# Antibody Fv variants modelled against BolA

Target, the BolA protein from Pseudomonadota: MTVIDEIRDRLAVLNPLSIEIEDDSALHAGHAGAKGGGGHYRMTMVSDAFIGKNTVARHRLIYGALGELMRTRIHALAIRALTAEEANTQPTRKEL

Starting antibody Fv: VH: QVQLQESGPGLVKPSQTLSLTCSFSGFLLNSPSMGIGWIRQPSGKGLEWLAYIDYEGKGSYNPSLKSRLTISKDTSKNQVSLKITSVTAADTAVYFCARDDKGSLSYWGQGTLVTVSS VL: DIQMTQSTSSLSASVGDRVTITCRASQRVLNGLAWYQQKPGKAVKLLIYYTSLLESGVPSRFSGSGSGTDYTLTISSLQQEDFATYFCQQSADDPLTFGQGTKLEIK

The predicted pose of the binder on its target:
């Protein structure tokens, strides 16, 4: 099971409408990734679990669901956490 | 080194507005995973979360106090402020600020006592 | 609101004892559970986050476990410096809520 598969499995408890995950480890690899363990990931997640929540609260839900992966398998995680309404008004592809 | 320090008036009269400031160093409030929160503890009692502010300046408030609370930040000064309007003796407590990083309150200030008394 | 209940308000123990402090949530908190230590005159200290992850610099005698609504903090061999008040806190939903605290006292 890949790290991305584990991330998807852990986040299922938040009933995502969609999850897009990119492994950015090669882009940040100035060689440091092989030493530190864990990868660099970028994720866009759409879920109704985020309705009424600010950014800190949305990230808290995600980090809690990921649990030990945040310490062991994930070195850095860039998160866009959106409601369905937000995703419909601002759909993105390679957004920075 | 991460540090947070609360400052406040010490003594406030009933019906006035309590203003608190959290000054922080050793990090910037520039990441979606980071926020600054306020927690209070009346003497001999438990902890009560009051509010958080995220890196974009959006606040989240305890609903039981929401109409009386305003949280704001001044990024240029590395400060977060909390105002509590219409205070009563029930607002007497030690007030803490804390950094929320990745969903946990990883660093707390030492706390500042505020007494509401006529 | 998610209510956090620490059923024991005060617990007496001796140095060297194994101590377990319990915390119950009124609904599932999805591993979003932390433990804090408070001593008079000291800053509150994070011990455990996400149920079982040890904060950097915290001695390995501290551990956390649990799932669903039932969570525990364990100190495997109590030391003199561990006499303090311990709070659980859920971070699954706003408002963030704390247990009432368990004061650990020397016997």
């Amino acid at each position: 099971m890949t790290v991305i598969d584990e991330i998807r499995d852990r986040l299922a408890v938040l009933n995502p409408l969609s999850i897009e995950i990119e492994d950015d480890s090669a882009l940040h690899a100035g060689h440091a990734g092989a030493k530190g363990g864990g990868g660099h990931y970028r994720m866009t997640m759409v879920s109704d679990a985020f309705i009424g929540k600010n950014t800190v609260a949305r990230h808290r839900l995600i980090y809690g669901a990921l649990g030990e992966l945040m310490r062991t398998r994930i070195h850095a995680l860039a998160i866009r956490a959106l409601t369905a309404e937000e995703a419909n008004t601002q759909p993105t592809r390679k957004e920075l | 080194q991460v540090q947070l320090q609360e400052s406040g008036p010490g003594l406030v009269k009933p019906s006035q507005t309590l203003s608190l400031t959290c000054s922080f160093s050793g990090f910037l409030l520039n990441s979606p995973s980071m926020g600054i929160g306020w927690i209070r503890q009346p003497s001999g009692k438990g902890l009560e979360w009051l509010a958080y502010i995220d890196y974009e300046g959006k606040g989240s408030y305890n609903p039981s106090l929401k109409s009386r609370l305003t949280i704001s930040k001044d990024t240029s000064k590395n400060q977060v402020s909390l105002k509590i309007t219409s205070v009563t003796a029930a607002d007497t407590a030690v007030y803490f600020c804390a950094r929320d990083d990745k969903g946990s309150l990883s660093y707390w200030g030492q706390g500042t006592l505020v007494t509401v008394s006529s | 609101d998610i209510q956090m209940t620490q059923s024991t308000s005060s617990l007496s123990a001796s140095v060297g004892d194994r101590v377990t402090i319990t915390c119950r949530a009124s609904q599932r908190v999805l591993n979003g559970l932390a433990w804090y230590q408070q001593k008079p005159g000291k800053a509150v200290k994070l011990l455990i986050y996400y149920t079982s992850l040890l904060e950097s610099g915290v001695p390995s005698r501290f551990s956390g476990s649990g799932s669903g609504t039932d969570y525990t903090l364990t100190i495997s061999s109590l030391q003199q410096e561990d006499f303090a008040t311990y709070f659980c806190q859920q971070s699954a939903d706003d408002p963030l809520t704390f247990g009432q605290g368990t004061k650990l006292e020397i016997k």

The site centred on a helical stretch of the target that included T55, V56, R60, Y63, G64 and E68, with K53 and N54 in the preceding loop. In the starting model, target R60 formed salt bridges with VH D100 and VL D94 and lay against VH Y52 and VL L96. CDR-H2 covered target N54 to V56, while CDR-L2 met target Y63, G64 and E68.

All structures and binding outcomes were computational estimates, and none was measured. Each round made replacements in the baseline, the best design up to that point. Binder residues are marked VH or VL and numbered sequentially along each chain.

## Round 1: VH G59H + VL D93M

The predicted result for VH G59H + VL D93M was a large loss of binding relative to the baseline. VH G59 had only grazed target N54, and VL D93 had formed a salt bridge with target K53. The variant could not be placed reliably, and the loss could not be assigned to either replacement.

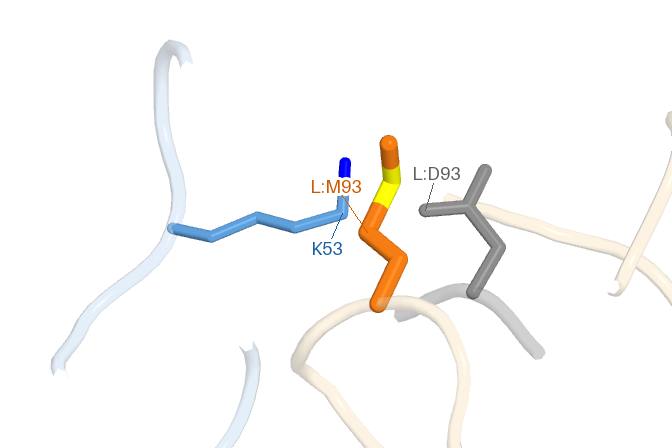
VL D93M is shown near target K53, with the old side chain gray, the new one orange and the target residue blue. Only one of the repeated predictions is pictured each time, with dashes for its possible hydrogen bonds; the text counts only contacts that most of the models share.

## Round 2: VH S33R + VH G103F

Given VH S33R + VH G103F, binding was expected to diminish. VH S33 had rested against target Y63, and VH G103 had lain at the edge of target R60. Two much larger side chains may have crowded the interface, although no dependable pose was available to confirm this.

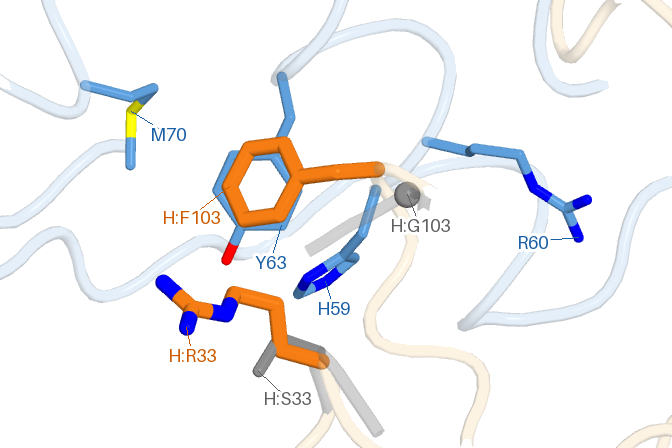
VH S33R + VH G103F is overlaid on the baseline pose with target H59, R60, Y63 and M70.

## Round 3: VL D94N

In the VL D94N variant, predicted recognition of the target was poorer. The aspartate in CDR-L3 had formed a salt bridge with target R60. Asparagine is similar in size but neutral, which suggested that the charge mattered, though the variant's own contacts were uncertain.

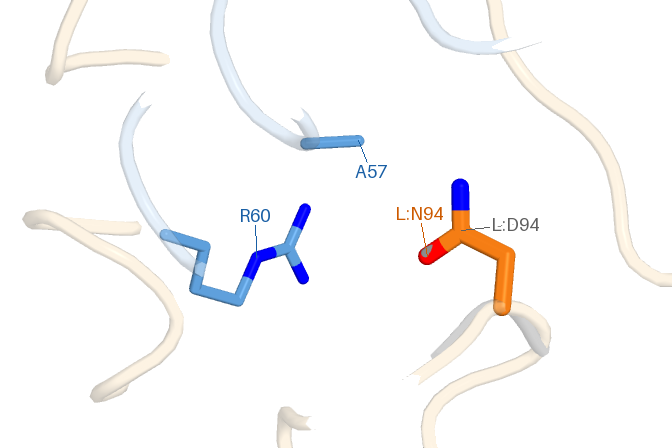
VL D94N is overlaid on the baseline pose beside target A57 and R60.

## Round 4: VH D54I + VL D93F

The VH D54I + VL D93F variant was predicted to bind far less tightly than the baseline. VH D54 had hydrogen-bonded to the backbone of target T55 and touched target V56, while VL D93 had paired with target K53. Neither hydrophobic replacement could supply those polar interactions, but without a reliable pose the cause remained open.

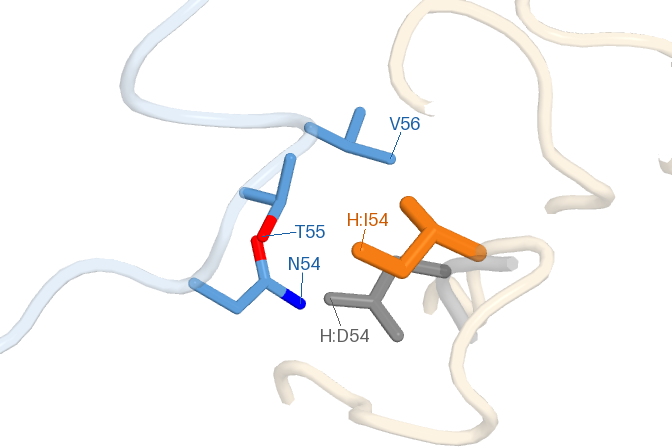
VH D54I is overlaid on the baseline pose with target N54, T55 and V56.

## Round 5: VH D54M + VL S91D

For VH D54M + VL S91D, the computed result was a large loss of binding. Methionine could not reproduce the aspartate's hydrogen bond to target T55. VL S91 had only skimmed target R60, and an aspartate there may have added excess charge near the two acids already engaging that arginine. The pose was uncertain, and neither explanation was tested alone.

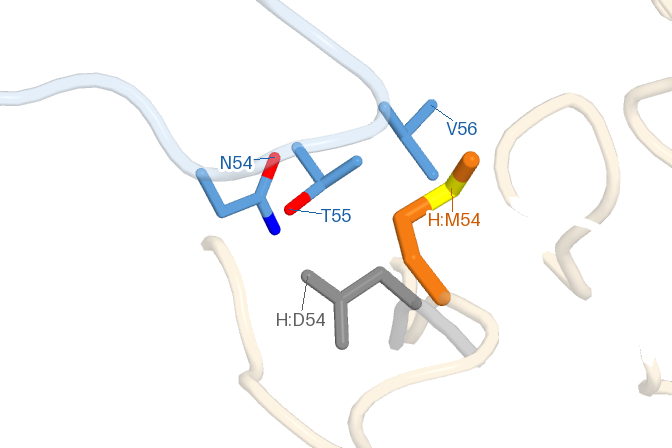
VH D54M is superimposed on the baseline pose near target N54, T55 and V56.

## Round 6: VL D93S

With VL D93S, binding was expected to be essentially unaltered, and the baseline was kept. Serine gave up the salt bridge with target K53 and made no persistent contact, while VL L53 gained a contact with target R71. That salt bridge therefore appeared dispensable. The losses in rounds 1 and 4 more likely reflected the accompanying VH replacements or a bulky hydrophobic residue at VL 93.

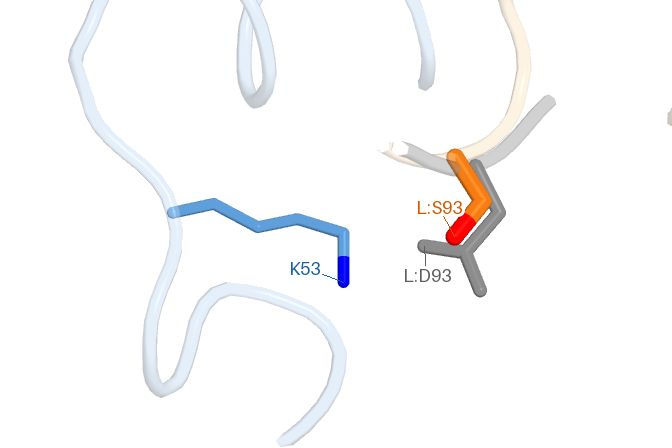
VL D93S is shown beside target K53.

## Round 7: VH P32V + VH Y52W

Modelled recognition was poorer in the VH P32V + VH Y52W variant. VH P32 had contacted target H59, and VH Y52 had lain against target V56 and R60. Removing proline may have loosened CDR-H1, or the larger indole may have fitted badly, but no trustworthy pose distinguished these possibilities.

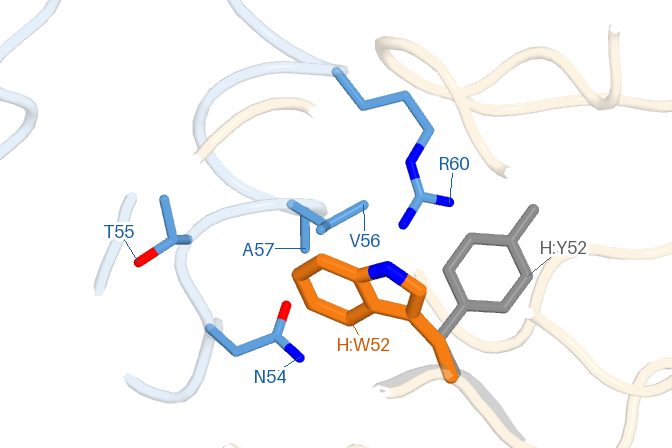
VH Y52W is overlaid on the baseline pose with target N54 to A57 and R60.

## Round 8: VL D94T

The VL D94T variant was expected to bind much less tightly than the baseline. Its placement was unresolved, but threonine, like asparagine, could not form the salt bridge with target R60. Its branching close to the backbone may have accounted for the heavier penalty.

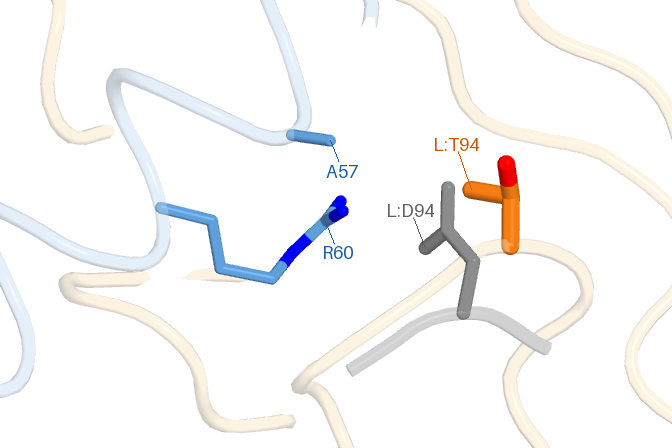
VL D94T is shown with target A57 and R60.

## Round 9: VL A92W

The predicted result for VL A92W was approximate parity with the baseline, which was retained. Alanine had scarcely reached target L61, whereas tryptophan lay against both target L14 and L61. This hydrophobic patch accommodated a large ring, but the added contact brought no evident benefit.

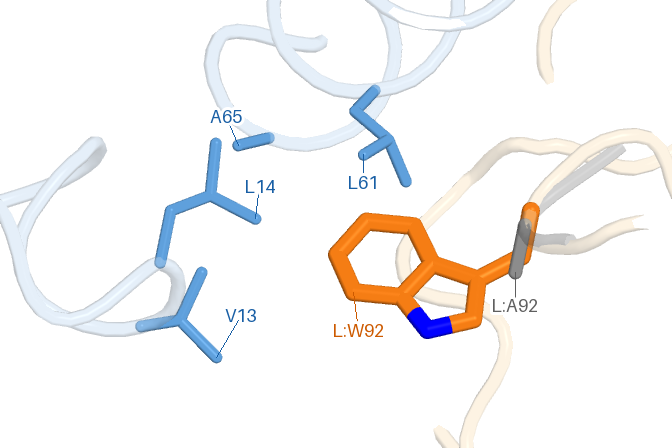
VL A92W is shown with target V13, L14, L61 and A65.

## Round 10: VH G59L + VL Y50Q

Given VH G59L + VL Y50Q, expected binding was about the same, and neither replacement was kept. VH L59 brushed target V56, where glycine had brushed target N54. VL Q50 still met target G64 but no longer target Y63. The pose shifted, bringing VL L30 against target L61 while separating VH Y52 from target R60 and VH D54 from target V56. These changes may have offset one another.

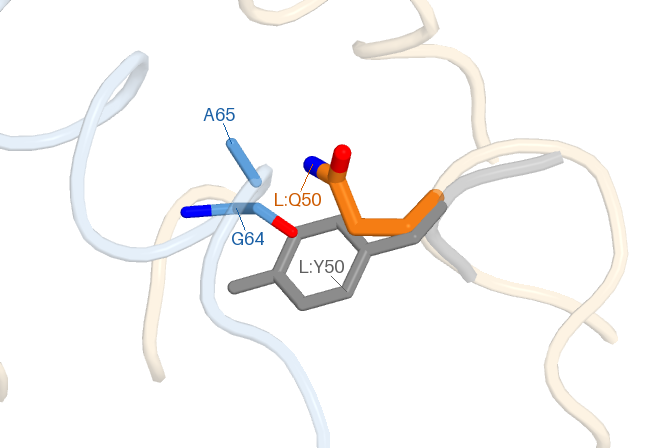
VL Y50Q is shown near target G64 and A65, with the baseline laid onto the variant's pose.

## Round 11: VH S60Y

In the VH S60Y variant, predicted recognition was far better, and it became the baseline. Serine in CDR-H2 had hardly reached target N54, whereas tyrosine packed against both target N54 and V56. The ring probably covered surface that serine had left open where the target loop joins the helix.

Elsewhere, hydrogen bonds appeared between VL Y49 and target R71 and between VL D94 and target N54. VH Y52 lost contact with target R60, as did VH D54 with target V56, so part of the gain may have come from a wider adjustment of the interface.

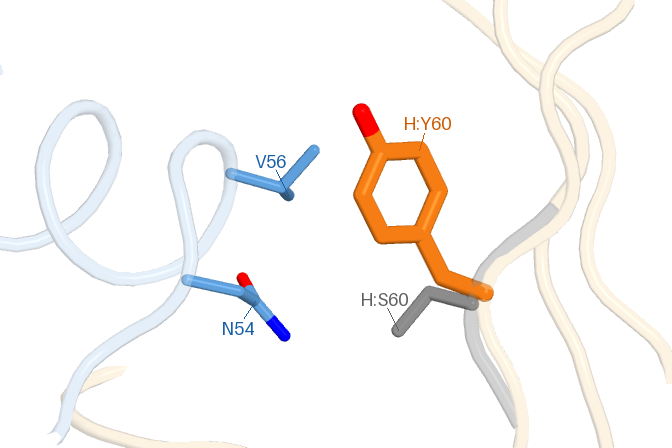
VH S60Y is shown with target N54 and V56, with the earlier binder laid onto the variant's pose.

## Round 12: VH M34Q + VH D100E

For VH M34Q + VH D100E, the computed result was a gain in binding, and both joined VH S60Y in the baseline. VH 34 had no lasting target contact before or after, and VH E100 kept the salt bridge with target R60. The longer acid may have reached the arginine more comfortably, but the contacts did not explain the gain or show which replacement produced it.

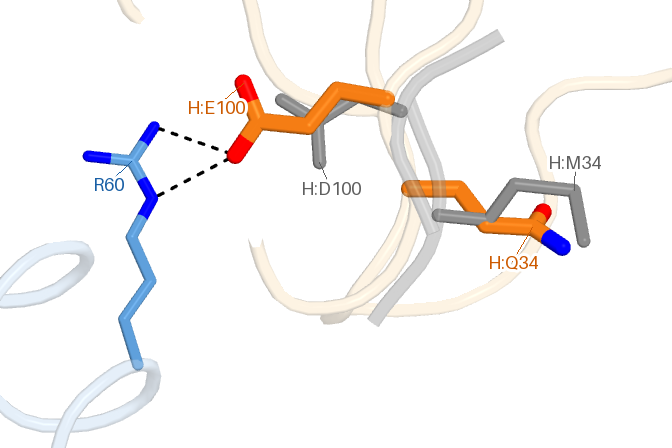
VH M34Q + VH D100E is shown with target R60.

## Round 13: VL L53Y

With VL L53Y, binding was expected to diminish. In this baseline, the leucine had lain against target E68 and R71. Tyrosine instead contacted target G67 and E68 and hydrogen-bonded to target R10. VL L30 gained packing with target L61 and VL Y49 with target R71, but VL N31 lost its hydrogen bond to the backbone of target G64. Accommodating the ring may have cost more than the new contacts returned.

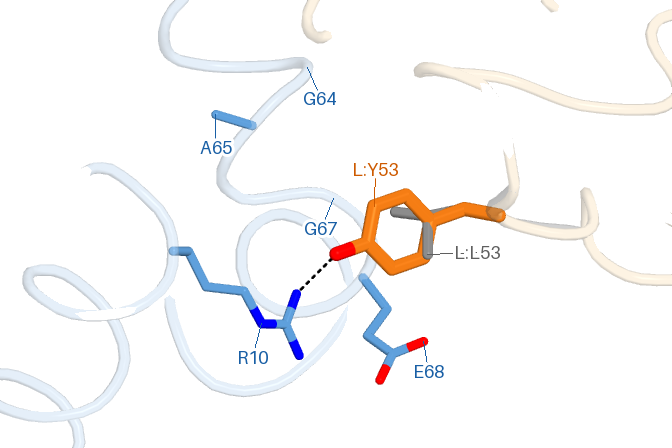
VL L53Y is shown with target R10, G64, G67 and E68, with the baseline laid onto the variant's pose.

## Round 14: VL L53S + VL D94N

Modelled recognition was far poorer in the VL L53S + VL D94N variant. Serine exchanged the leucine's packing for a hydrogen bond to target E68. VL N94 lost both the salt bridge with target R60 and the hydrogen bond to target N54. New contacts from VL Y49 to target E68 and R71, and a salt bridge from VL E55 to target R71, did not compensate. Round 3 suggested that the missing charge caused at least part of the loss.

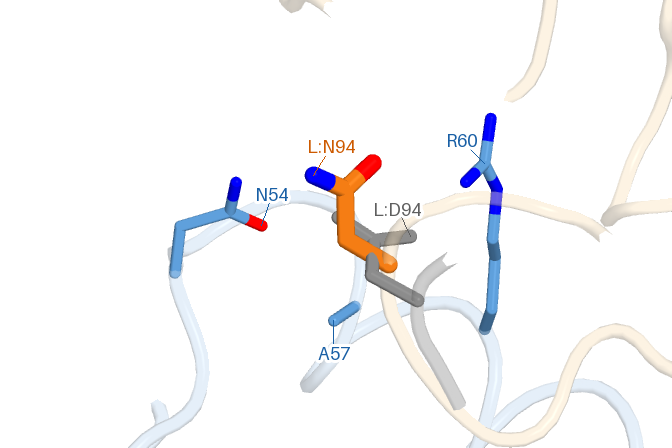
VL D94N is shown with target N54, A57 and R60.

## Round 15: VL L96A

The VL L96A variant was predicted to bind far less tightly than the baseline. Leucine had packed against target R60, which alanine scarcely reached, and VL L53 also lost contact with target R71. Target R60 thus appeared to need nonpolar support along its side chain as well as acidic partners.

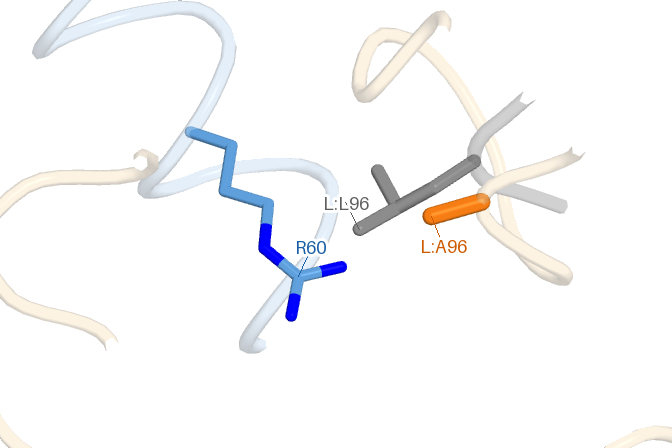
VL L96A is shown beside target R60.

## Round 16: VL L53E + VL D94N

The predicted result for VL L53E + VL D94N was a large loss of binding. In place of the leucine's packing, glutamate formed a salt bridge with target R71 but sat close to the like charge of target E68. VL N94 again made only glancing contact with target N54, A57 and R60. The new ion pair apparently could not offset the repulsion and the lost aspartate interactions.

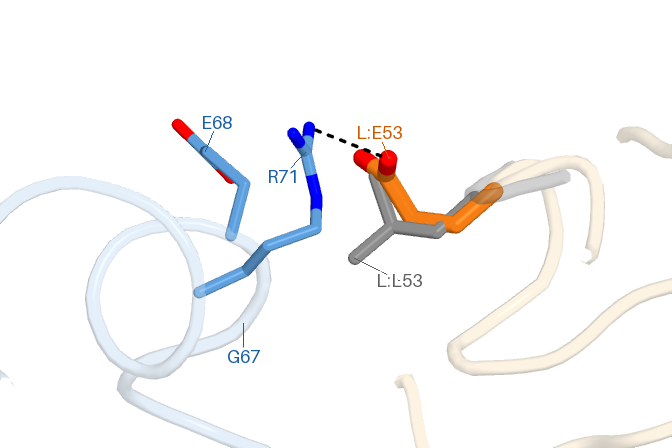
VL L53E is shown with target G67, E68 and R71.

## Round 17: VH S33D + VL L96Y

Given VH S33D + VL L96Y, binding was expected to be greatly diminished. VH D33 kept the contact with target Y63, VL Y96 kept that with target R60, and each added a hydrogen bond to its partner. Elsewhere, VL Y50 lost contact with target G67. These contacts did not explain so large a decline, although burying additional polar groups may have been costly.

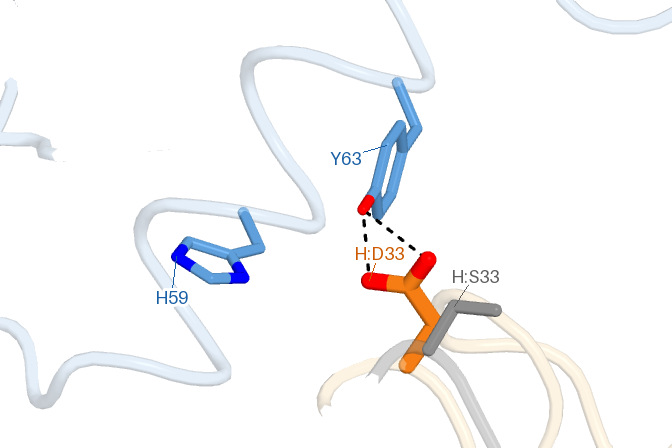
VH S33D is shown with target H59 and Y63.

## Round 18: VH S104V + VH S106D

In the VH S104V + VH S106D variant, predicted recognition was better, and both replacements were kept. Neither CDR-H3 position held a stable target contact before or after. However, nearby VH K102 gained a hydrogen bond to the backbone of target M70, and VL Y49 packed against target R71. Contacts from VH S33 to target Y63 and from VL L53 to target R71 disappeared. The pair probably acted indirectly, perhaps by adjusting the loop's shape.

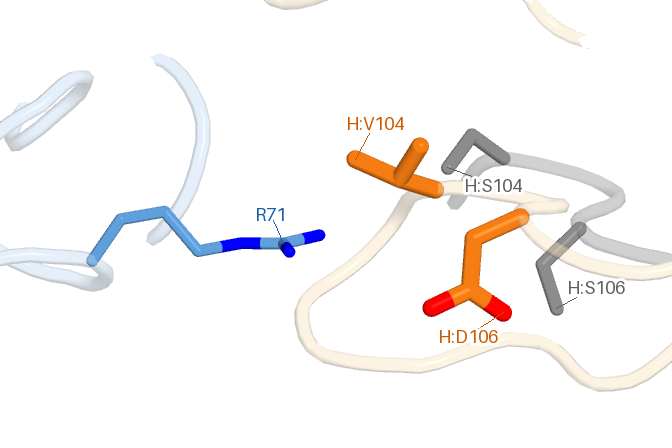
VH S104V + VH S106D is shown with target R71.

## Final design and target preferences

The best design carried VH M34Q + VH S60Y + VH D100E + VH S104V + VH S106D and was predicted to bind far better than the starting Fv.

Final sequence: VH: QVQLQESGPGLVKPSQTLSLTCSFSGFLLNSPSQGIGWIRQPSGKGLEWLAYIDYEGKGYYNPSLKSRLTISKDTSKNQVSLKITSVTAADTAVYFCAREDKGVLDYWGQGTLVTVSS VL: DIQMTQSTSSLSASVGDRVTITCRASQRVLNGLAWYQQKPGKAVKLLIYYTSLLESGVPSRFSGSGSGTDYTLTISSLQQEDFATYFCQQSADDPLTFGQGTKLEIK

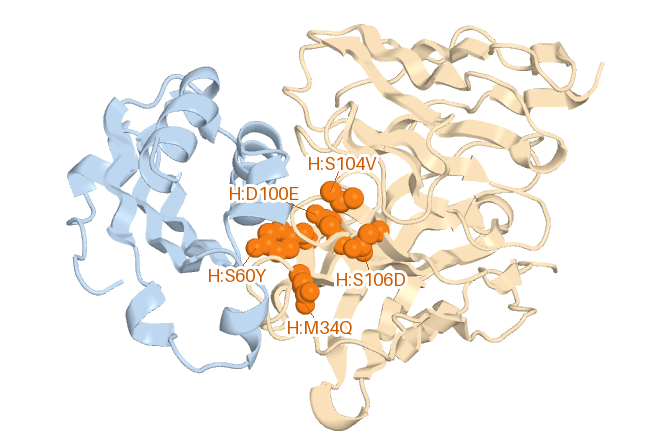
The whole final complex is shown with the target pale blue, the binder pale orange and side chains that differ from the start as orange spheres.

The predictions favored a binder that surrounded target R60 with acids at VL 94 and VH 100 and a leucine at VL 96. They also favored an aromatic side chain at VH 60 over target N54 and V56, alongside VH Y52. Further along the site, VL Y50 covered target Y63, G64 and G67, while VL N31 and VH K102 hydrogen-bonded to the target backbone at G64 and M70, respectively. VL Y49 met target R71, and leucine was preferred to tyrosine at VL 53 beside target E68.

The clearest changes to avoid were neutralizing VL D94 and shortening VL L96. Hydrophobic residues at VH 54 and tyrosine at VL 96 also fared badly, but were tested only in pairs. VL 92 tolerated tryptophan and VL 93 tolerated serine. Added contacts alone did not ensure better predicted binding, and every improved variant preserved the acidic and nonpolar partners of target R60.